The starting design is a 74-residue minibinder that lays its third helix against an archaeal GTP-dependent dephospho-CoA kinase.

Target: MKLRLPKEARYRLKHPLGKLFESTYEAVDYLKTVDLEWLVTVGDVVTAKILEVGLKPDIAIVDLKVMRSPADEDLRKIIENYSVRSVKVHNPASHITTELVNAIRTAAPPLKIFVDGEEDLATLPAVLFAPNESVVLYGQPKKGLVLIKVSRKKKDKFKKILELFEPEQD

Starting binder: MKYKFSKKDKRRLRRAIIAYAKNGSERDYEELKQAFKEASGEELSKSTLILLWFEFGNMTPEELEEAEEKEENQ

Here is the predicted structure of the unmutated complex.
């Protein structure tokens, strides 16, 4: 079984799902003020930026298929040089697959999850399965970094977001 | 989840959602619907199906056995 986000529902998720920071430095300064269970990063750019400032995500969820420009190669090298164990999962665009869910649900940090497909919807299971007081970071294109502080209230909100999805059989 | 299931009902629900999530058969779906109706008194909705899948549907046989043993020893 897997979940699919219908095309007509995609606009419902275009707003930031947490606190928006315009710069990595602002997000890092905030992180220094909180007690933190896990740091989870979703996306190549946010993961590389966090590593560059000397933070180490407990779980990094990346695809490394984005554009083969010189800038993308630098991001890839930064992520590859983060020397922790990794797993590969399949996750087609607009889906949340069993492979993705299980990799996150059973994660023993530190872990890199390499997604064959698209990783952006991984934010949802990341929030739902992370311990309370964890932080999930993801990139908002052309706007900055979004920070989600994991709590029971936040998990309840994200459970309602799952109502937008359609269950499918494999 | 808003429901507080008994140990017996939770055991049946876990097994039903795992079977349906794995096989996708109409028989497994009917068992899941029946298990939920008997446990909650409500009809199974799409949103509830998704939440059951997230909470229980990806458990391995080993995880399921450990959870059931732990609950019986409480």

The binder's Ile50, Trp53 and Phe54 rest on a largely hydrophobic patch that includes the target's Leu3, Val101, Phe129 and Leu162. On either side, binder Lys46 and Glu63 form salt bridges with target Glu166 and Arg105, respectively. Every structure and outcome here is computed, and none has been measured.

## Mutant 1

What do S47A and N58T do to the complex?

Result: Predicted stability is essentially unchanged, so the start remains the working design. Ala47 touches the target's Glu163 as serine did. Thr58 adds packing against target Thr98 and Val101 and another hydrogen bond to Arg105, without a clear net benefit.

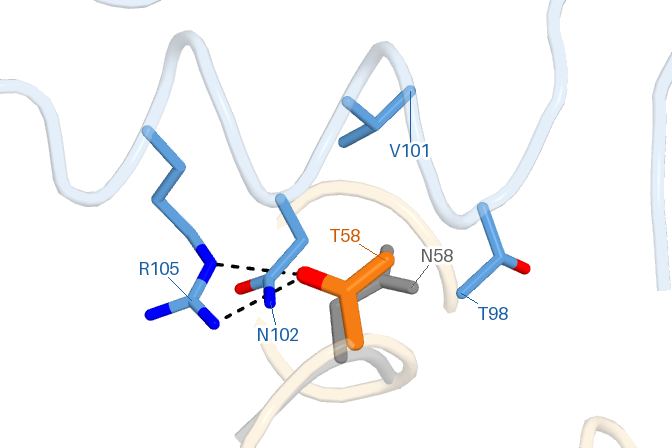
N58T beside target Thr98, Val101, Asn102 and Arg105, with the old side chain gray, the new one orange and target residues blue. The close-ups each come from a single predicted structure, whose polar contacts are dashed; the text follows the consensus of the predictions, so the two can differ.

## Mutant 2

How does Y20W fare alongside F54A?

Result: The pair is predicted to destabilize the complex severely, leaving no reliable binding position. Tyr20 had hydrogen-bonded to the target's Gln169, while Phe54 lay among target Leu3, Val101, Pro125, Leu128, Phe129 and Leu162. Alanine probably leaves that pocket empty, though either change could contribute.

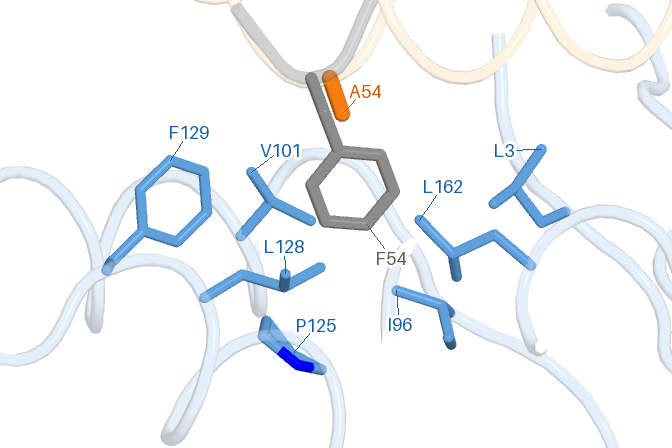
F54A, overlaid on the earlier pose, near target Val101, Leu128, Phe129 and Leu162.

## Mutant 3

What about two tyrosines, G24Y and F54Y?

Result: A large destabilization is predicted. Tyr24 gains contacts around the target's Pro167 and Glu168, but Tyr54 loses target Pro125 and Leu128, and the binder's Ala21 loses its backbone bond to target Met1. The hydrophobic pocket may tolerate a hydroxyl poorly.

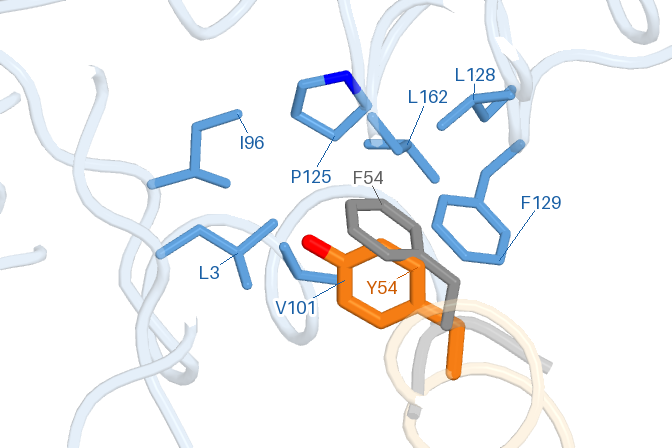
F54Y among target Val101, Pro125, Leu128 and Phe129.

## Mutant 4

How do I50T, F54M and T60V combine?

Result: They are predicted to destabilize the complex. Thr50 gives up the target's Pro167, and Met54 gives up target Leu3 and Pro125. Position 60 only grazes the target either way, so thinner hydrophobic packing is a likely cause.

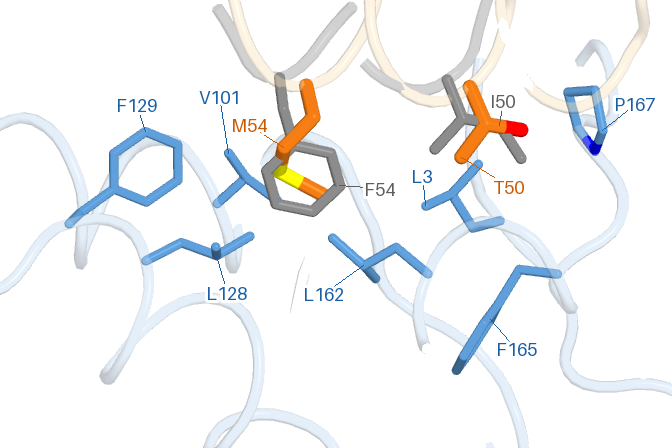
F54M and I50T near target Leu3, Phe129, Leu162 and Pro167.

## Mutant 5

What follows from S47D, F54K and N58I?

Result: The complex is predicted to be far less stable, and its arrangement becomes uncertain. In the old position, Lys54 would bury a charge among hydrophobic residues and Asp47 would face the target's acidic Glu163. Their effects cannot be separated from that of Ile58.

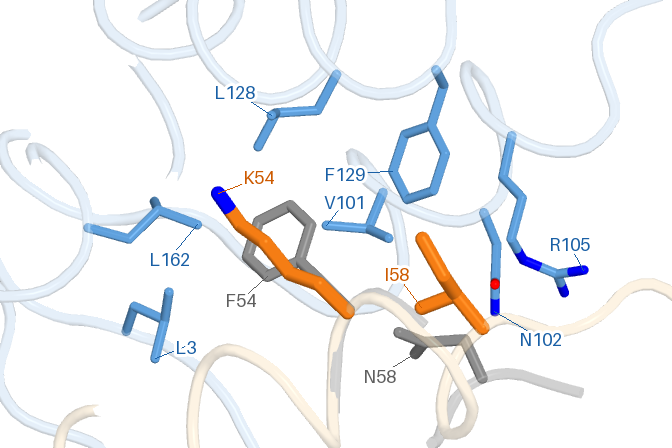
F54K and N58I, overlaid on the earlier pose, near target Val101, Arg105 and Phe129.

## Mutant 6

What happens with the aromatic changes L51F, W53F and E63Y?

Result: They are predicted to destabilize the complex sharply, with no dependable placement of the binder. Trp53 had spanned the target's first three residues, Thr97, Thr98 and Val101, a stretch the smaller phenylalanine may not cover. Tyr63 also cannot form the salt bridge to target Arg105, and Phe51 adds bulk where leucine met Lys159.

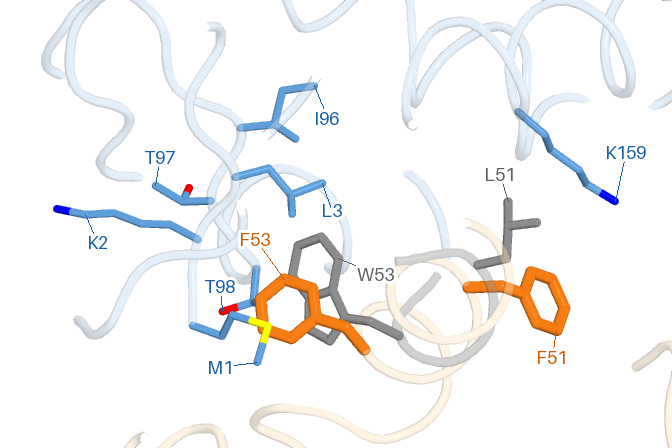
W53F and L51F near target Met1, Leu3, Thr98 and Lys159.

## Mutant 7

Where do E55Y, N58T and E63Q lead?

Result: This mutant is predicted to stabilize the complex and becomes the working design. Glu55 had no lasting contact, whereas Tyr55 packs against the target's Phe129 and Lys159, plausibly extending the hydrophobic interface. Thr58 again meets target Thr98, Val101 and Arg105. Gln63 trades the salt bridge for a hydrogen bond to target Asn102, and binder Trp53 gains one to Thr98. N58T gave no net gain in mutant 1, which suggests the other changes matter.

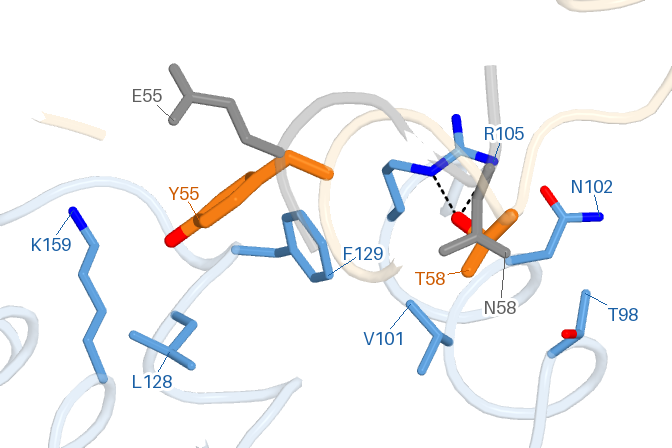
N58T and E55Y near target Val101, Arg105, Phe129 and Lys159.

## Mutant 8

What is the effect of T58F with M59I?

Result: Predicted stability falls steeply. Phe58 packs against the target's Arg105 but loses both of threonine's hydrogen bonds to it, and binder Trp53 loses its bond to target Thr98. Position 59 had little contact to lose, so the bulky ring is the likelier cause.

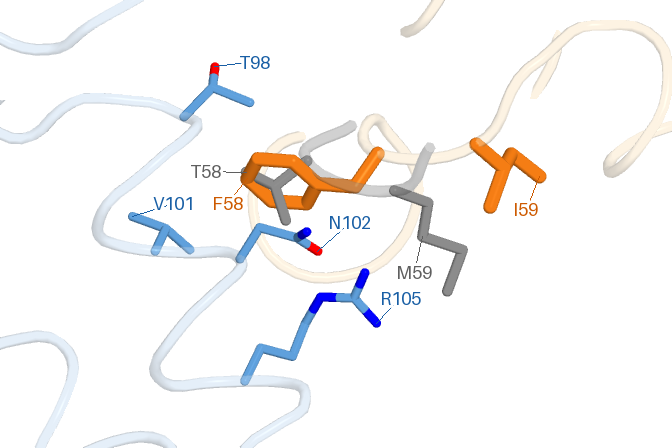
T58F and M59I beside target Thr98, Val101, Asn102 and Arg105.

## Mutant 9

How does the complex respond to L51H and F56W?

Result: The two are predicted to stabilize it, and both join the working design. His51 keeps leucine's packing on the target's Lys159 and Glu163 and adds a hydrogen bond to the Lys159 backbone, so a polar ring seems to suit this charged rim. Binder Trp53 also gains a bond to the target's Met1 backbone. Neither residue at position 56 holds a steady contact, so any help from Trp56 is probably indirect.

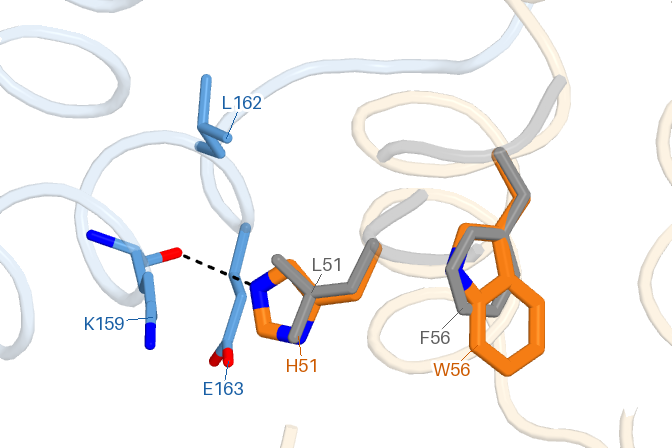
L51H and F56W near target Lys159, Leu162 and Glu163.

## Mutant 10

What comes of H51A, Y55D and Q63E?

Result: Strong destabilization is predicted. Glu63 restores the salt bridge to the target's Arg105, but Ala51 and Asp55 both fall out of contact. The bridge apparently cannot make up for losing two rings along target Lys159.

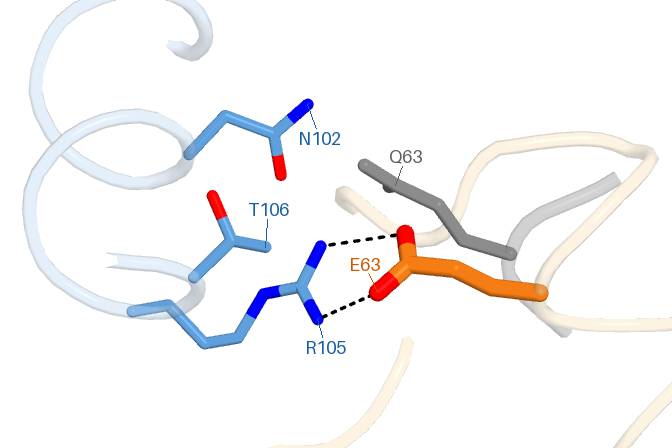
Q63E beside target Asn102, Arg105 and Thr106.

## Mutant 11

And if Y55D comes with H51K and T58G?

Result: These too are predicted to destabilize the complex greatly. Lys51 forms a salt bridge with the target's Glu163 but loses the backbone bond to Lys159. Asp55 and Gly58 merely brush the target, and glycine may also loosen the binder's helix.

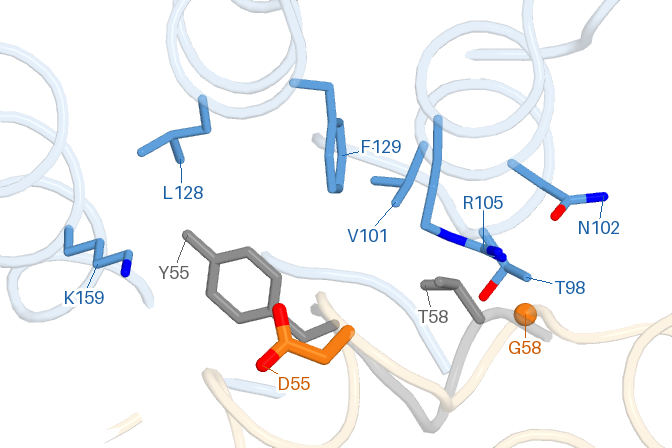
T58G and Y55D near target Val101, Arg105, Phe129 and Lys159.

## Mutant 12

What do Y20T, T58I and M59D bring?

Result: The prediction is a much less stable complex. Thr20 no longer reaches the target's Gln169. Ile58, like phenylalanine, packs against target Arg105 without hydrogen-bonding to it. Asp59 gains a salt bridge to that arginine, seemingly too little compensation.

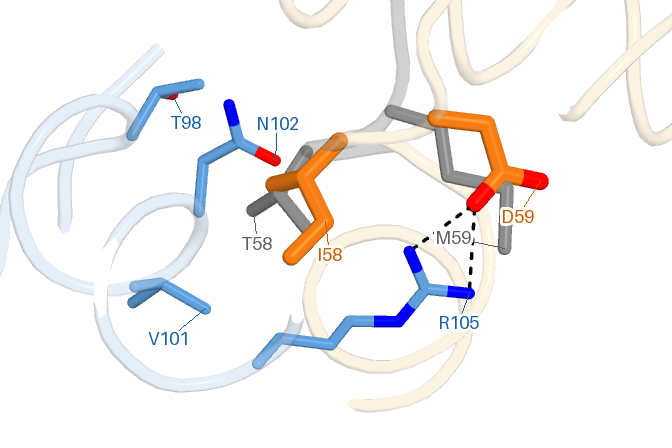
T58I and M59D beside target Thr98, Val101, Asn102 and Arg105.

## Mutant 13

How does Y55D do when paired with H51L?

Result: The pair is predicted to destabilize the complex. Leu51 still touches the target's Lys159 but lacks the hydrogen bond, and Asp55 only skims target Phe129. The loss is milder than in the other Asp55 mutants, perhaps because leucine keeps some packing and positions 58 and 63 are intact.

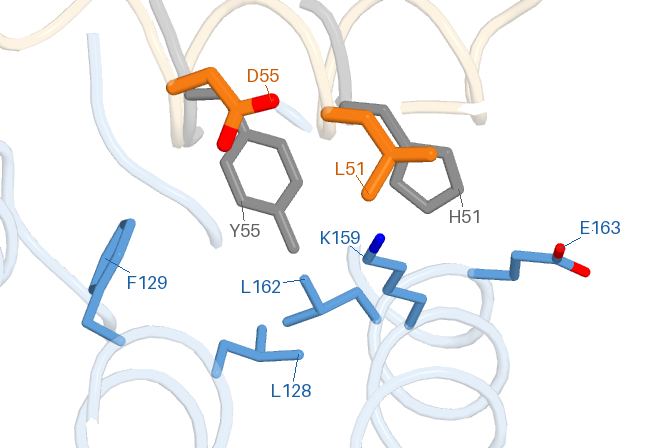
Y55D and H51L near target Phe129, Lys159 and Glu163.

## Mutant 14

What about changing the binder's first residue, M1W, together with Q63M?

Result: Predicted stability drops. Trp1 finds no steady partner. Met63 rests on the target's Arg105 and Thr106 instead of bonding to Asn102, and binder Thr58 loses its backbone bond to Arg105. This edge may favor polar partners.

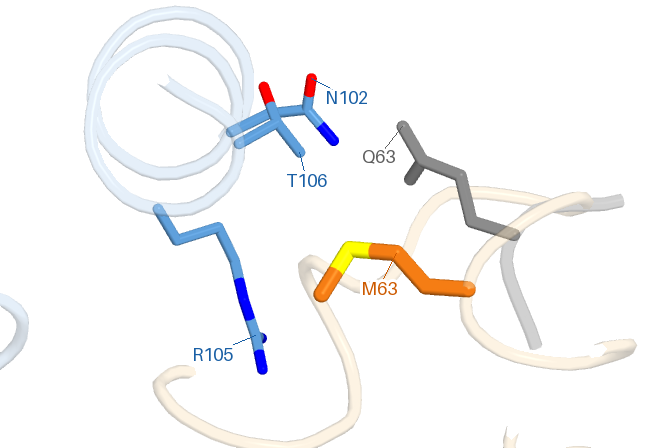
Q63M beside target Asn102, Arg105 and Thr106.

## Mutant 15

What do the charged changes A21K and S47E do?

Result: They are predicted to destabilize the complex heavily. Lys21 keeps its backbone bond to the target's Met1, and Glu47 still touches target Glu163. Repulsion between the glutamates is possible, and binder Thr58 loses a bond to target Arg105, but the contacts do not explain so large a loss.

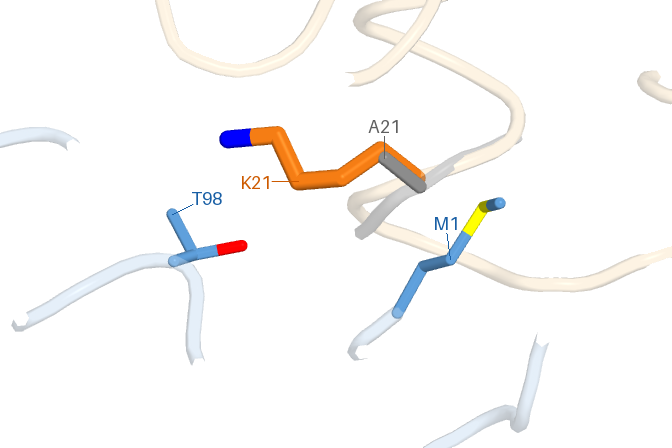
A21K near target Met1 and Thr98.

## What this target wants

The best design is mutant 9, carrying L51H, E55Y, F56W, N58T and E63Q. It is predicted to form a far more stable complex than the start, with a confidently modelled interface.

Final binder: MKYKFSKKDKRRLRRAIIAYAKNGSERDYEELKQAFKEASGEELSKSTLIHLWFYWGTMTPEQLEEAEEKEENQ

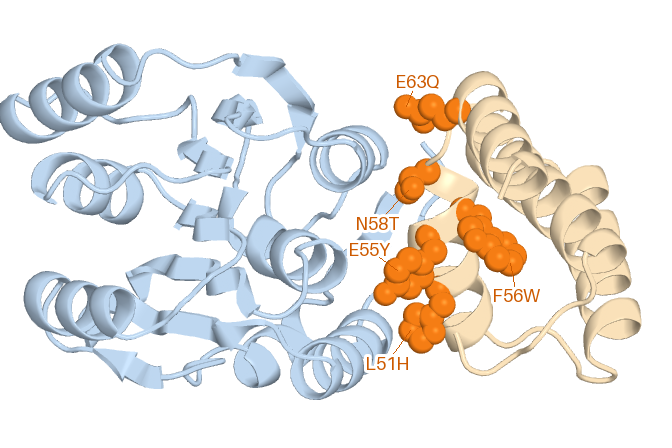
The final complex, with the target pale blue, the binder pale orange and the changed side chains as orange spheres.

Because changes always came in groups, single-position preferences are inferences. The predictions favor a hydrophobic core on the binder's third helix: Ile50 against target Leu3, Leu162 and Pro167, Trp53 between the target's N-terminus and Thr98, and Phe54 in the pocket lined by Val101, Leu128 and Phe129.

Around that core, they favor side chains that combine packing with polarity: His51 and Tyr55 along target Lys159, and compact Thr58 bonding to Arg105. Binder Gln63 and Tyr20 add hydrogen bonds to target Asn102 and Gln169, and Lys46 pairs with Glu166.

The predictions argue against replacing Phe54, shrinking Ile50 or Trp53, and placing acids at 47 or 55. They also disfavor glycine or large hydrophobic residues at 58, and giving up established packing or hydrogen bonds for a salt bridge.